# Nanobody variants against SpoIIID

Target, the sporulation transcriptional regulator SpoIIID: MKGYIEERAIELAGFIIENNATVRAAAKKFGISKSTVHKDVTERLAKINTVLAEETKKVLEKNKAERHIRGGMATKAKYKQRSEAMLKKKRENDKYKHG

Starting nanobody, numbered sequentially along the chain: EVQLLESGGGLVQPGGSLRLSCAASGFTSDYFAMSWVRQAPGKGPEWVSGIKLKDDNTYYADSVKGRFTISRDNSKNTLYLQMNSLRAEDTAVYYCARAIAKLMDDLELFDYRGQGTLVTVSS

A model of the two together, with the target as the first chain:
């Protein structure tokens, strides 16, 4: 049974991805701790939808890298292939929905 | 368990019309979108149309532009697809799906799908 906690994980992912939100912003929005947000969108979300968990993680890592490391070179290079595949798929889908 | 209940499919002649409905539980957040996806026999799924819940902006695949209209009724959590000028190639099982708004056509990211409703366009 998909329960309240699983739905919360999906709602958190939607908020984070749509708004490029930090863990702190999500915690404030949902009225829960930062550690609960992190557990929901990593451990719990991965059991529900691994692709959604990866997309959420990408947003959170971008926010962290922009805070601590100018340029984010290692992150871009290491995950470039996976990110490019997802962007290519989104761009192809965008052509369909926009013409 | 969250479910999506598609209905309104049937047998229709080319040039005819059908209106599909999708009753969904619990989707109220405006950072989601709802999409229609179809799967023709022996083919992979194809995104058809989407609507963002924040602003009701609508989006369509090129294959259905001008013929199909997506809409929703906020008070009933119901999604609609009005299909006009139907063609044989529109024959498919049609599904509704909840998606993240800016990724509404990424089928791998969809949260849930119902059992679908069959549309058959045939003379």
């Amino acid at each position: 049974m998909k329960g309240y906690i699983e739905e919360r994980a999906i709602e958190l992912a939607g908020f984070i991805i749509e708004n490029n939100a930090t863990v702190r912003a999500a915690a404030k929005k949902f009225g829960i701790s930062k550690s609960t947000v992190h557990k929901d969108v990593t451990e719990r979300l991965a059991k529900i939808n691994t692709v959604l968990a990866e997309e959420t993680k990408k947003v959170l890592e971008k926010n962290k890298a922009e805070r601590h490391i100018r340029g984010g070179m290692a992150t871009k290079a290491k995950y470039k292939q996976r990110s490019e595949a997802m962007l290519k798929k989104k761009r192809e889908n965008d052509k369909y929905k926009h013409g | 368990e969250v479910q999506l209940l598609e209905s309104g499919g049937g047998l229709v002649q080319p040039g005819g019309s059908l209106r599909l409905s999708c009753a969904a539980s619990g989707f109220t957040s405006d950072y989601f979108a709802m999409s229609w996806v179809r799967q023709a026999p022996g083919k992979g799924p194809e995104w058809v149309s989407g609507i963002k819940l924040k602003d009701d902006n609508t989006y369509y695949a090129d294959s259905v532009k001008g013929r199909f209209t997506i809409s929703r009724d906020n008070s009933k959590n119901t999604l609609y697809l009005q299909m006009n000028s139907l063609r044989a190639e529109d024959t498919a099982v049609y599904y509704c799906a909840r998606a993240i708004a800016k990724l509404m056509d990424d089928l791998e990211l969809f949260d849930y799908r119902g059992q679908g409703t069959l549309v058959t366009v045939s003379s």

All structures and outcomes here were computed rather than measured, and real binding may differ.

1. I'd call K102N a heavy loser for predicted binding. In the starting design, this CDR3 lysine lay against target I17 and E18 and hydrogen-bonded to the I17 backbone, while its own backbone bonded to E18. With asparagine, which probably lacked the reach to replace it, the binder could not be placed reliably. The start remained the incumbent.

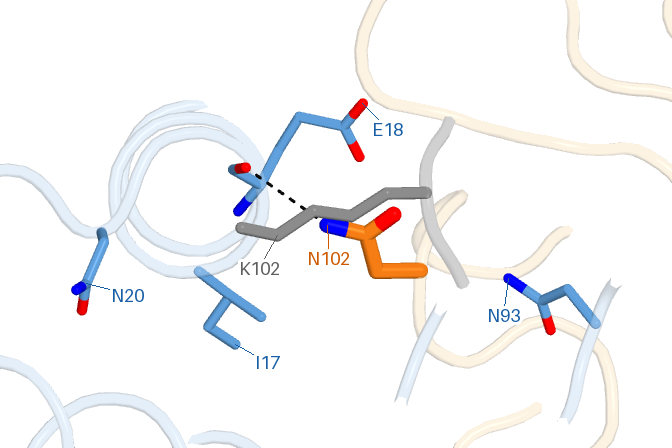
K102N with target I17, E18, N20 and N93, showing the old side chain in gray, the new in orange and target residues in blue. In every panel, a dashed line is a polar contact in that particular model; only those that persist from model to model count as bonds in the text.

2. Carrying D106E, the modelled complex appeared about as stable as the incumbent. The pose shifted, but neither acid at this CDR3 position held a steady contact with the target, so the extra length apparently had little to offer. D106 stayed.

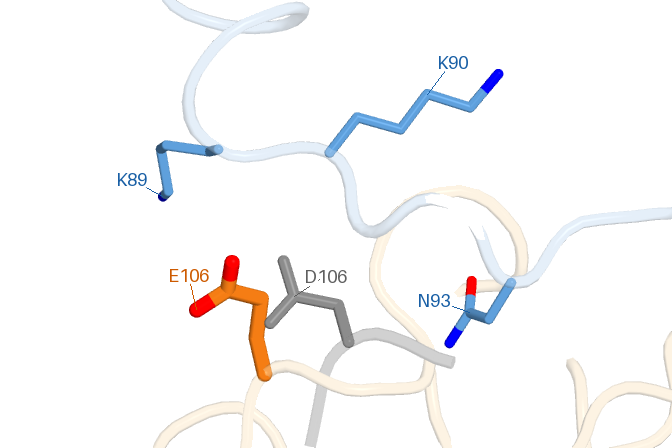
D106E with target K89, K90 and N93.

3. F32R, I100F and L103M, applied together, yielded a looser predicted binder. In CDR1, F32 had rested on target I10, E11 and G14; in CDR3, I100 had covered target G14, I17 and L52, and L103 had met target E55. The variant had no dependable pose. Added charge or bulk may have suited this largely nonpolar patch poorly, but no single change could be blamed.

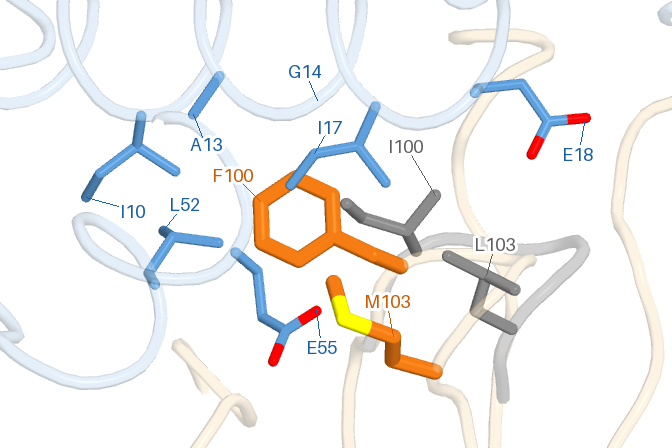
I100F and L103M with target G14, I17, L52, E55 and nearby residues.

4. I'd call F32Y, Y59R and I100T jointly a big loser for predicted binding. The set made the nonpolar contact residues F32 and I100 more polar, while Y59 in CDR2 had held no steady contact. No convincing placement emerged, perhaps because hydrophobic packing suffered, although the changes were not separated.

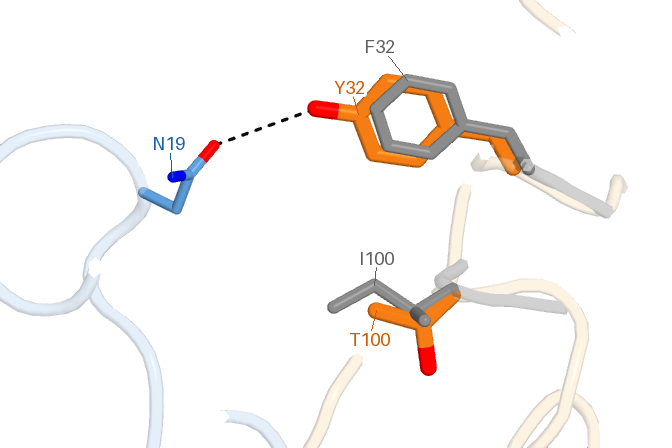
I100T and F32Y with target N19, the old binder laid onto the new pose.

5. With E108N, the predicted complex looked about as stable as the incumbent. Like the glutamate, the CDR3 asparagine leaned on target V51, and its backbone added a hydrogen bond to target N49. The shifted pose also brought binder D106 near the like-charged target E55, possibly cancelling any gain. The change was dropped.

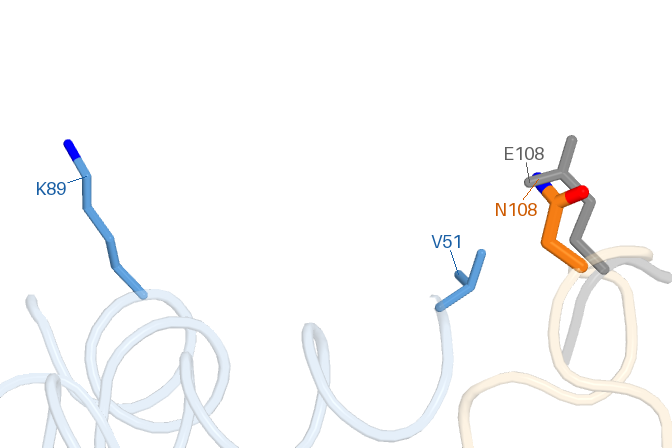
E108N with target V51 and K89.

6. L109A yielded a much tighter predicted binder and became the incumbent. The CDR3 leucine had pressed against target V51 and L52, whereas alanine only grazed them and N49. The binder repositioned: I100 gained packing on target A13 and E18, and the A101 backbone bonded to E18. In exchange, binder Y31 left target E18, F32 left target G14, and R98 lost its salt bridge to target E11. The leucine's bulk may have kept the loop from a better seat.

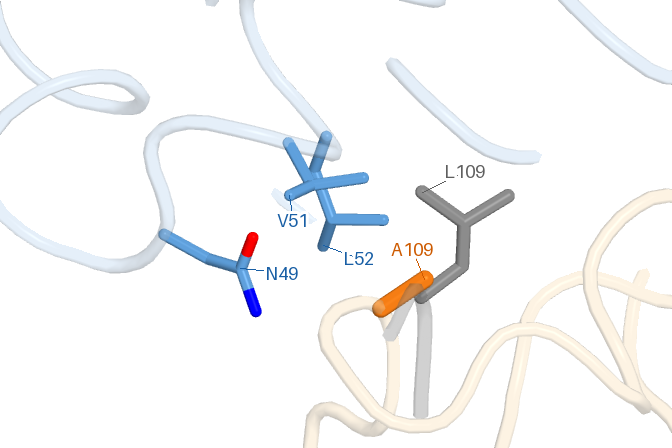
L109A with target N49, V51 and L52.

7. I'd call D106S neutral for predicted binding, and it was not kept. Serine, like aspartate, only brushed target V51. Elsewhere, binder V2 met target E7 and Y31 hydrogen-bonded to target E11, while D111 lost contact with target K2 and I10, and Y112 with K2. These exchanges seemed to balance.

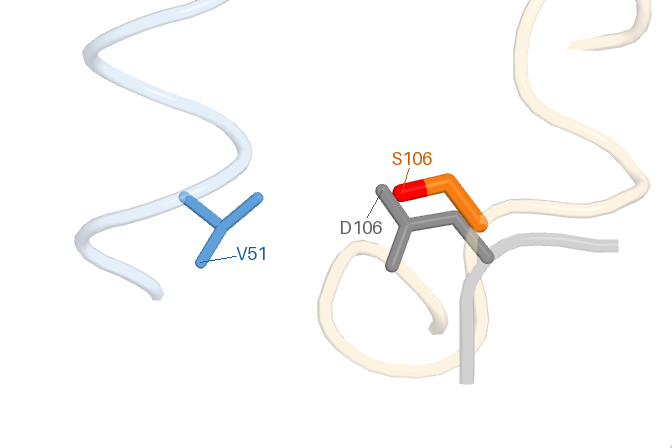
D106S with target V51.

8. Carrying D106N, the computed complex appeared more stable than the incumbent, which it replaced. Asparagine skimmed target V51 just as aspartate had, so the contacts did not explain the gain. Removing a negative charge near an acidic surface might have helped, but serine had done that without benefit.

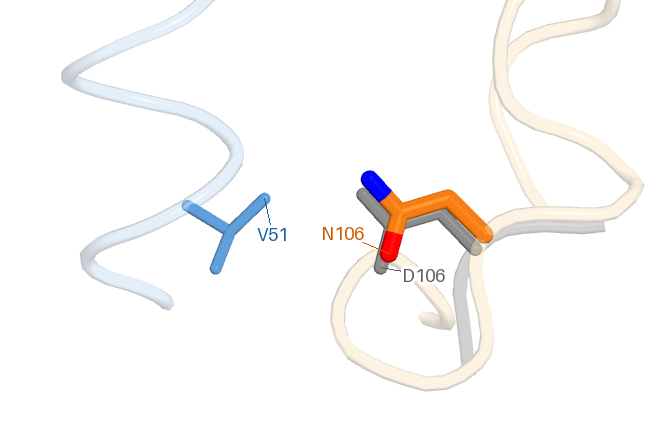
D106N with target V51.

9. F32W, applied to this binder, gave much looser predicted binding. Tryptophan sat on target I10 and E11 as phenylalanine had, but binder I100 lost its packing against target A13. The larger ring may have disturbed the neighbouring CDR3 fit, though that small contact difference hardly explained so large a drop.

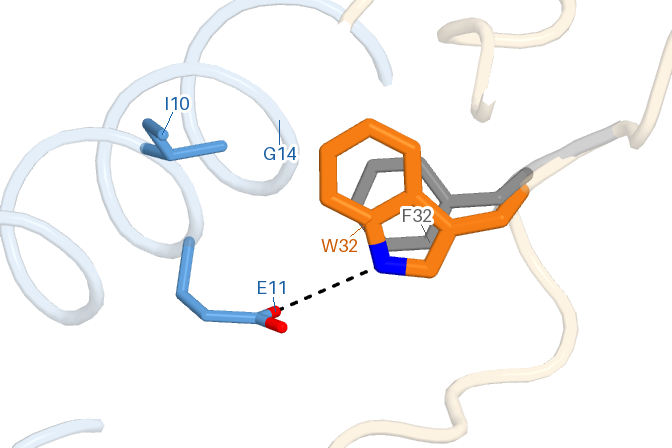
F32W with target I10, E11 and G14, the old binder laid onto the new pose.

10. I'd call K102G a loser for predicted binding. Glycine kept the backbone hydrogen bond to target E18 but gave up the lysine's packing on I17 and E18 and its bond to the I17 backbone. Binder A101 also lost its bond to E18, suggesting that the lysine side chain helped hold this stretch of loop in place.

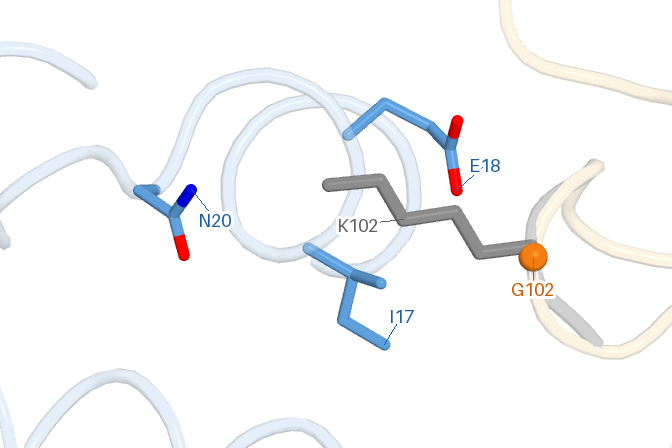
K102G with target I17, E18 and N20.

11. With K102V, the modelled complex appeared far less stable than the incumbent. The lysine's hold on target I17 and E18 gave way to an uncertain pose. Valine's short side chain could offer no hydrogen bond, and its branching may have strained the loop in a way glycine did not.

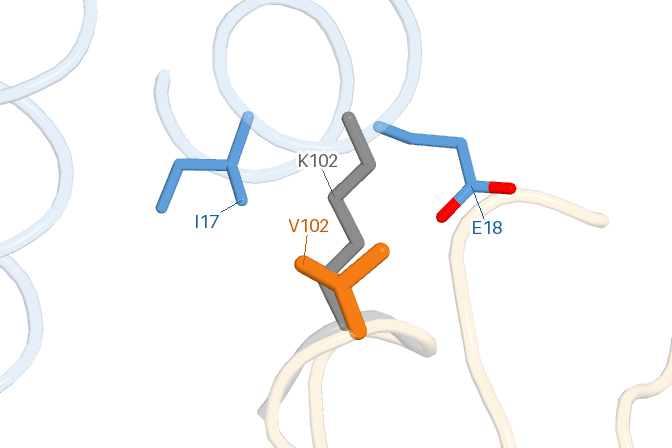
K102V with target I17 and E18, the old binder laid onto the new pose.

12. N106L yielded a binder predicted to be roughly equivalent to the incumbent. Leucine turned a glancing touch on target V51 into packing against V51 and E55, and binder A109 settled onto target L52. More contact here brought no evident advantage, and N106 stayed.

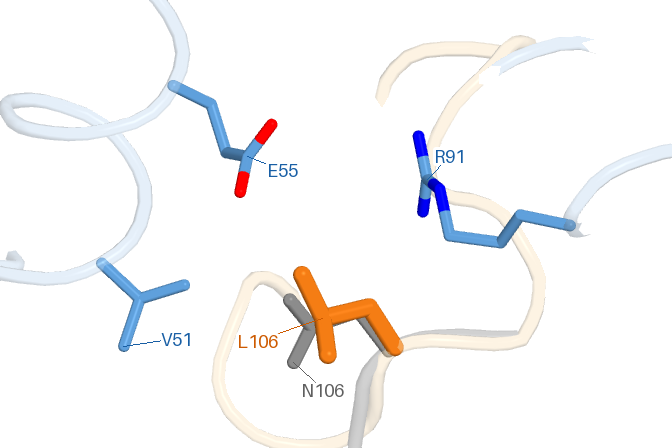
N106L with target V51, E55 and R91, the old binder laid onto the new pose.

13. I'd call R98H, I100V and E108G together a winner for predicted binding, and all three CDR3 changes were carried forward. Histidine gave up the arginine's salt bridge to target E7 and made no steady contact. Valine still covered target G14, I17 and E18, though not A13. Glycine kept the backbone bond to target N49 but shed the packing on V51. Binder F32 regained target G14 and Y112 reached target I10, so smaller side chains may have let their neighbours fit better. This variant alone could not apportion the credit.

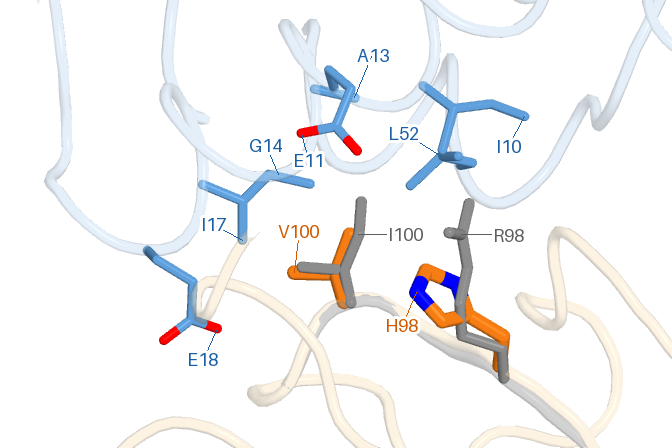
I100V and R98H with target I10, E11, A13, G14, I17, E18 and L52.

14. Carrying A101R, the predicted complex looked far less stable than the incumbent. The CDR3 alanine had nestled against target E18 and bonded to it through the backbone. Although arginine complemented that glutamate in charge, no reliable pose was found, which suggested too little room for it.

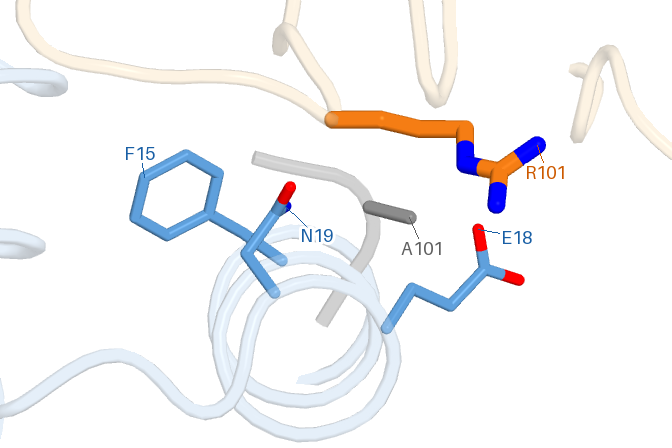
A101R with target F15, E18 and N19, the old binder laid onto the new pose.

15. Y31M, K102N and G108W, applied together, yielded a far looser predicted binder. Y31 in CDR1 had lain across target G14, F15 and E18, K102 had held target I17 and E18, and the G108 backbone had bonded to target N49. The variant's placement was unresolved. K102N had been damaging alone and might have sufficed here, leaving the other changes hard to judge.

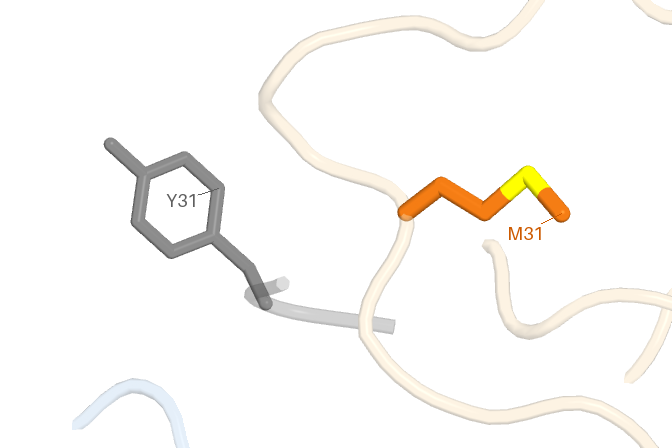
Y31M, the old binder laid onto the new pose, with no target residue near enough to draw.

16. I'd call the combination of V100I, K102G and G108N a severe loser for predicted binding. The original residues had engaged target G14, I17, E18 and N49; their replacements gave no trustworthy pose. Losing the lysine probably contributed, but K102G alone had cost less in an earlier incumbent, so the other changes or the new background may also have mattered.

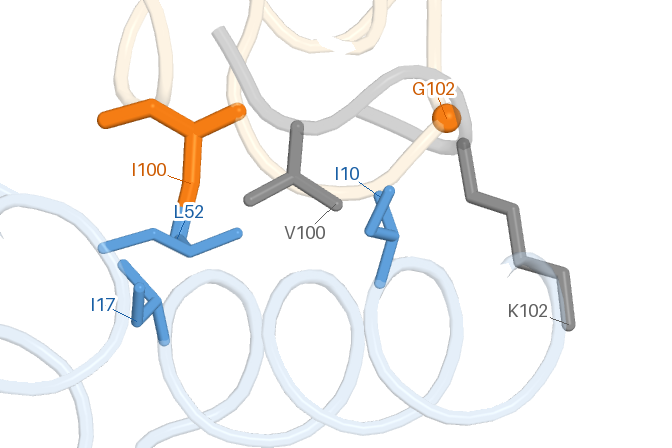
V100I and K102G with target I10, I17 and L52, the old binder laid onto the new pose.

17. With H98R, the modelled complex appeared less stable than the incumbent. Arginine restored the salt bridge to target E7 where histidine had no steady partner. However, the pose moved: binder D111 lost its backbone bond to target K2, and Y112 came away from target K2 and I10. Those contacts apparently outweighed the salt bridge, and H98 stayed.

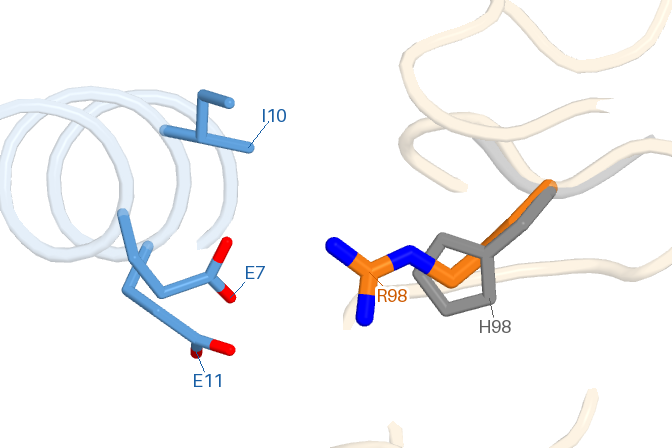
H98R with target E7, I10 and E11, the old binder laid onto the new pose.

The best design was variant 13, which carried R98H, I100V, D106N, E108G and L109A and was predicted to bind far better than the start.

Its sequence: EVQLLESGGGLVQPGGSLRLSCAASGFTSDYFAMSWVRQAPGKGPEWVSGIKLKDDNTYYADSVKGRFTISRDNSKNTLYLQMNSLRAEDTAVYYCAHAVAKLMDNLGAFDYRGQGTLVTVSS

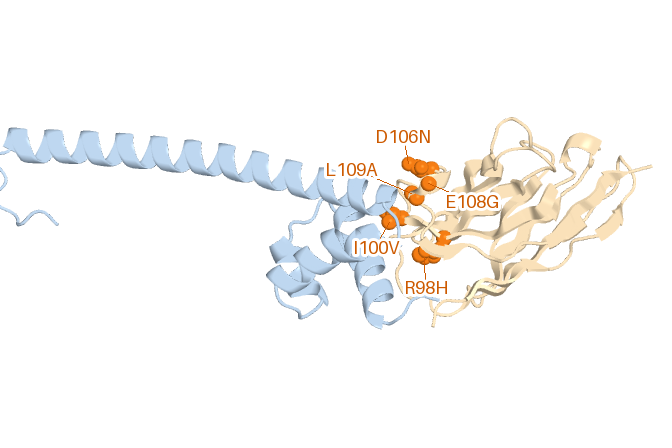
The whole final complex, with the target in pale blue, the binder in pale orange and side chains that differ from the start as orange spheres.

Overall, the predictions favored a binder that covered the target's helical face from I10 to E18 with aromatic rings at Y31 and F32, a modest hydrophobic side chain at 100, a small alanine at 101 and a long, hydrogen-bonding lysine at 102. Binder backbone bonds ran from A101 and K102 to target E18, from G108 and F110 to target N49, and from D111 to target K2. Around these, binder S29 bonded to target E11, L103 rested on target E55, and Y112 lay on target K2 and I10.

The predictions also preferred alanine to leucine at binder position 109 and, in the final background, histidine to arginine at 98, even though each made less direct contact. Position 106 was tolerant, with asparagine preferred to aspartate. The changes to avoid were replacing K102, enlarging F32 to tryptophan or A101 to arginine and, less certainly, adding polarity at 32 and 100.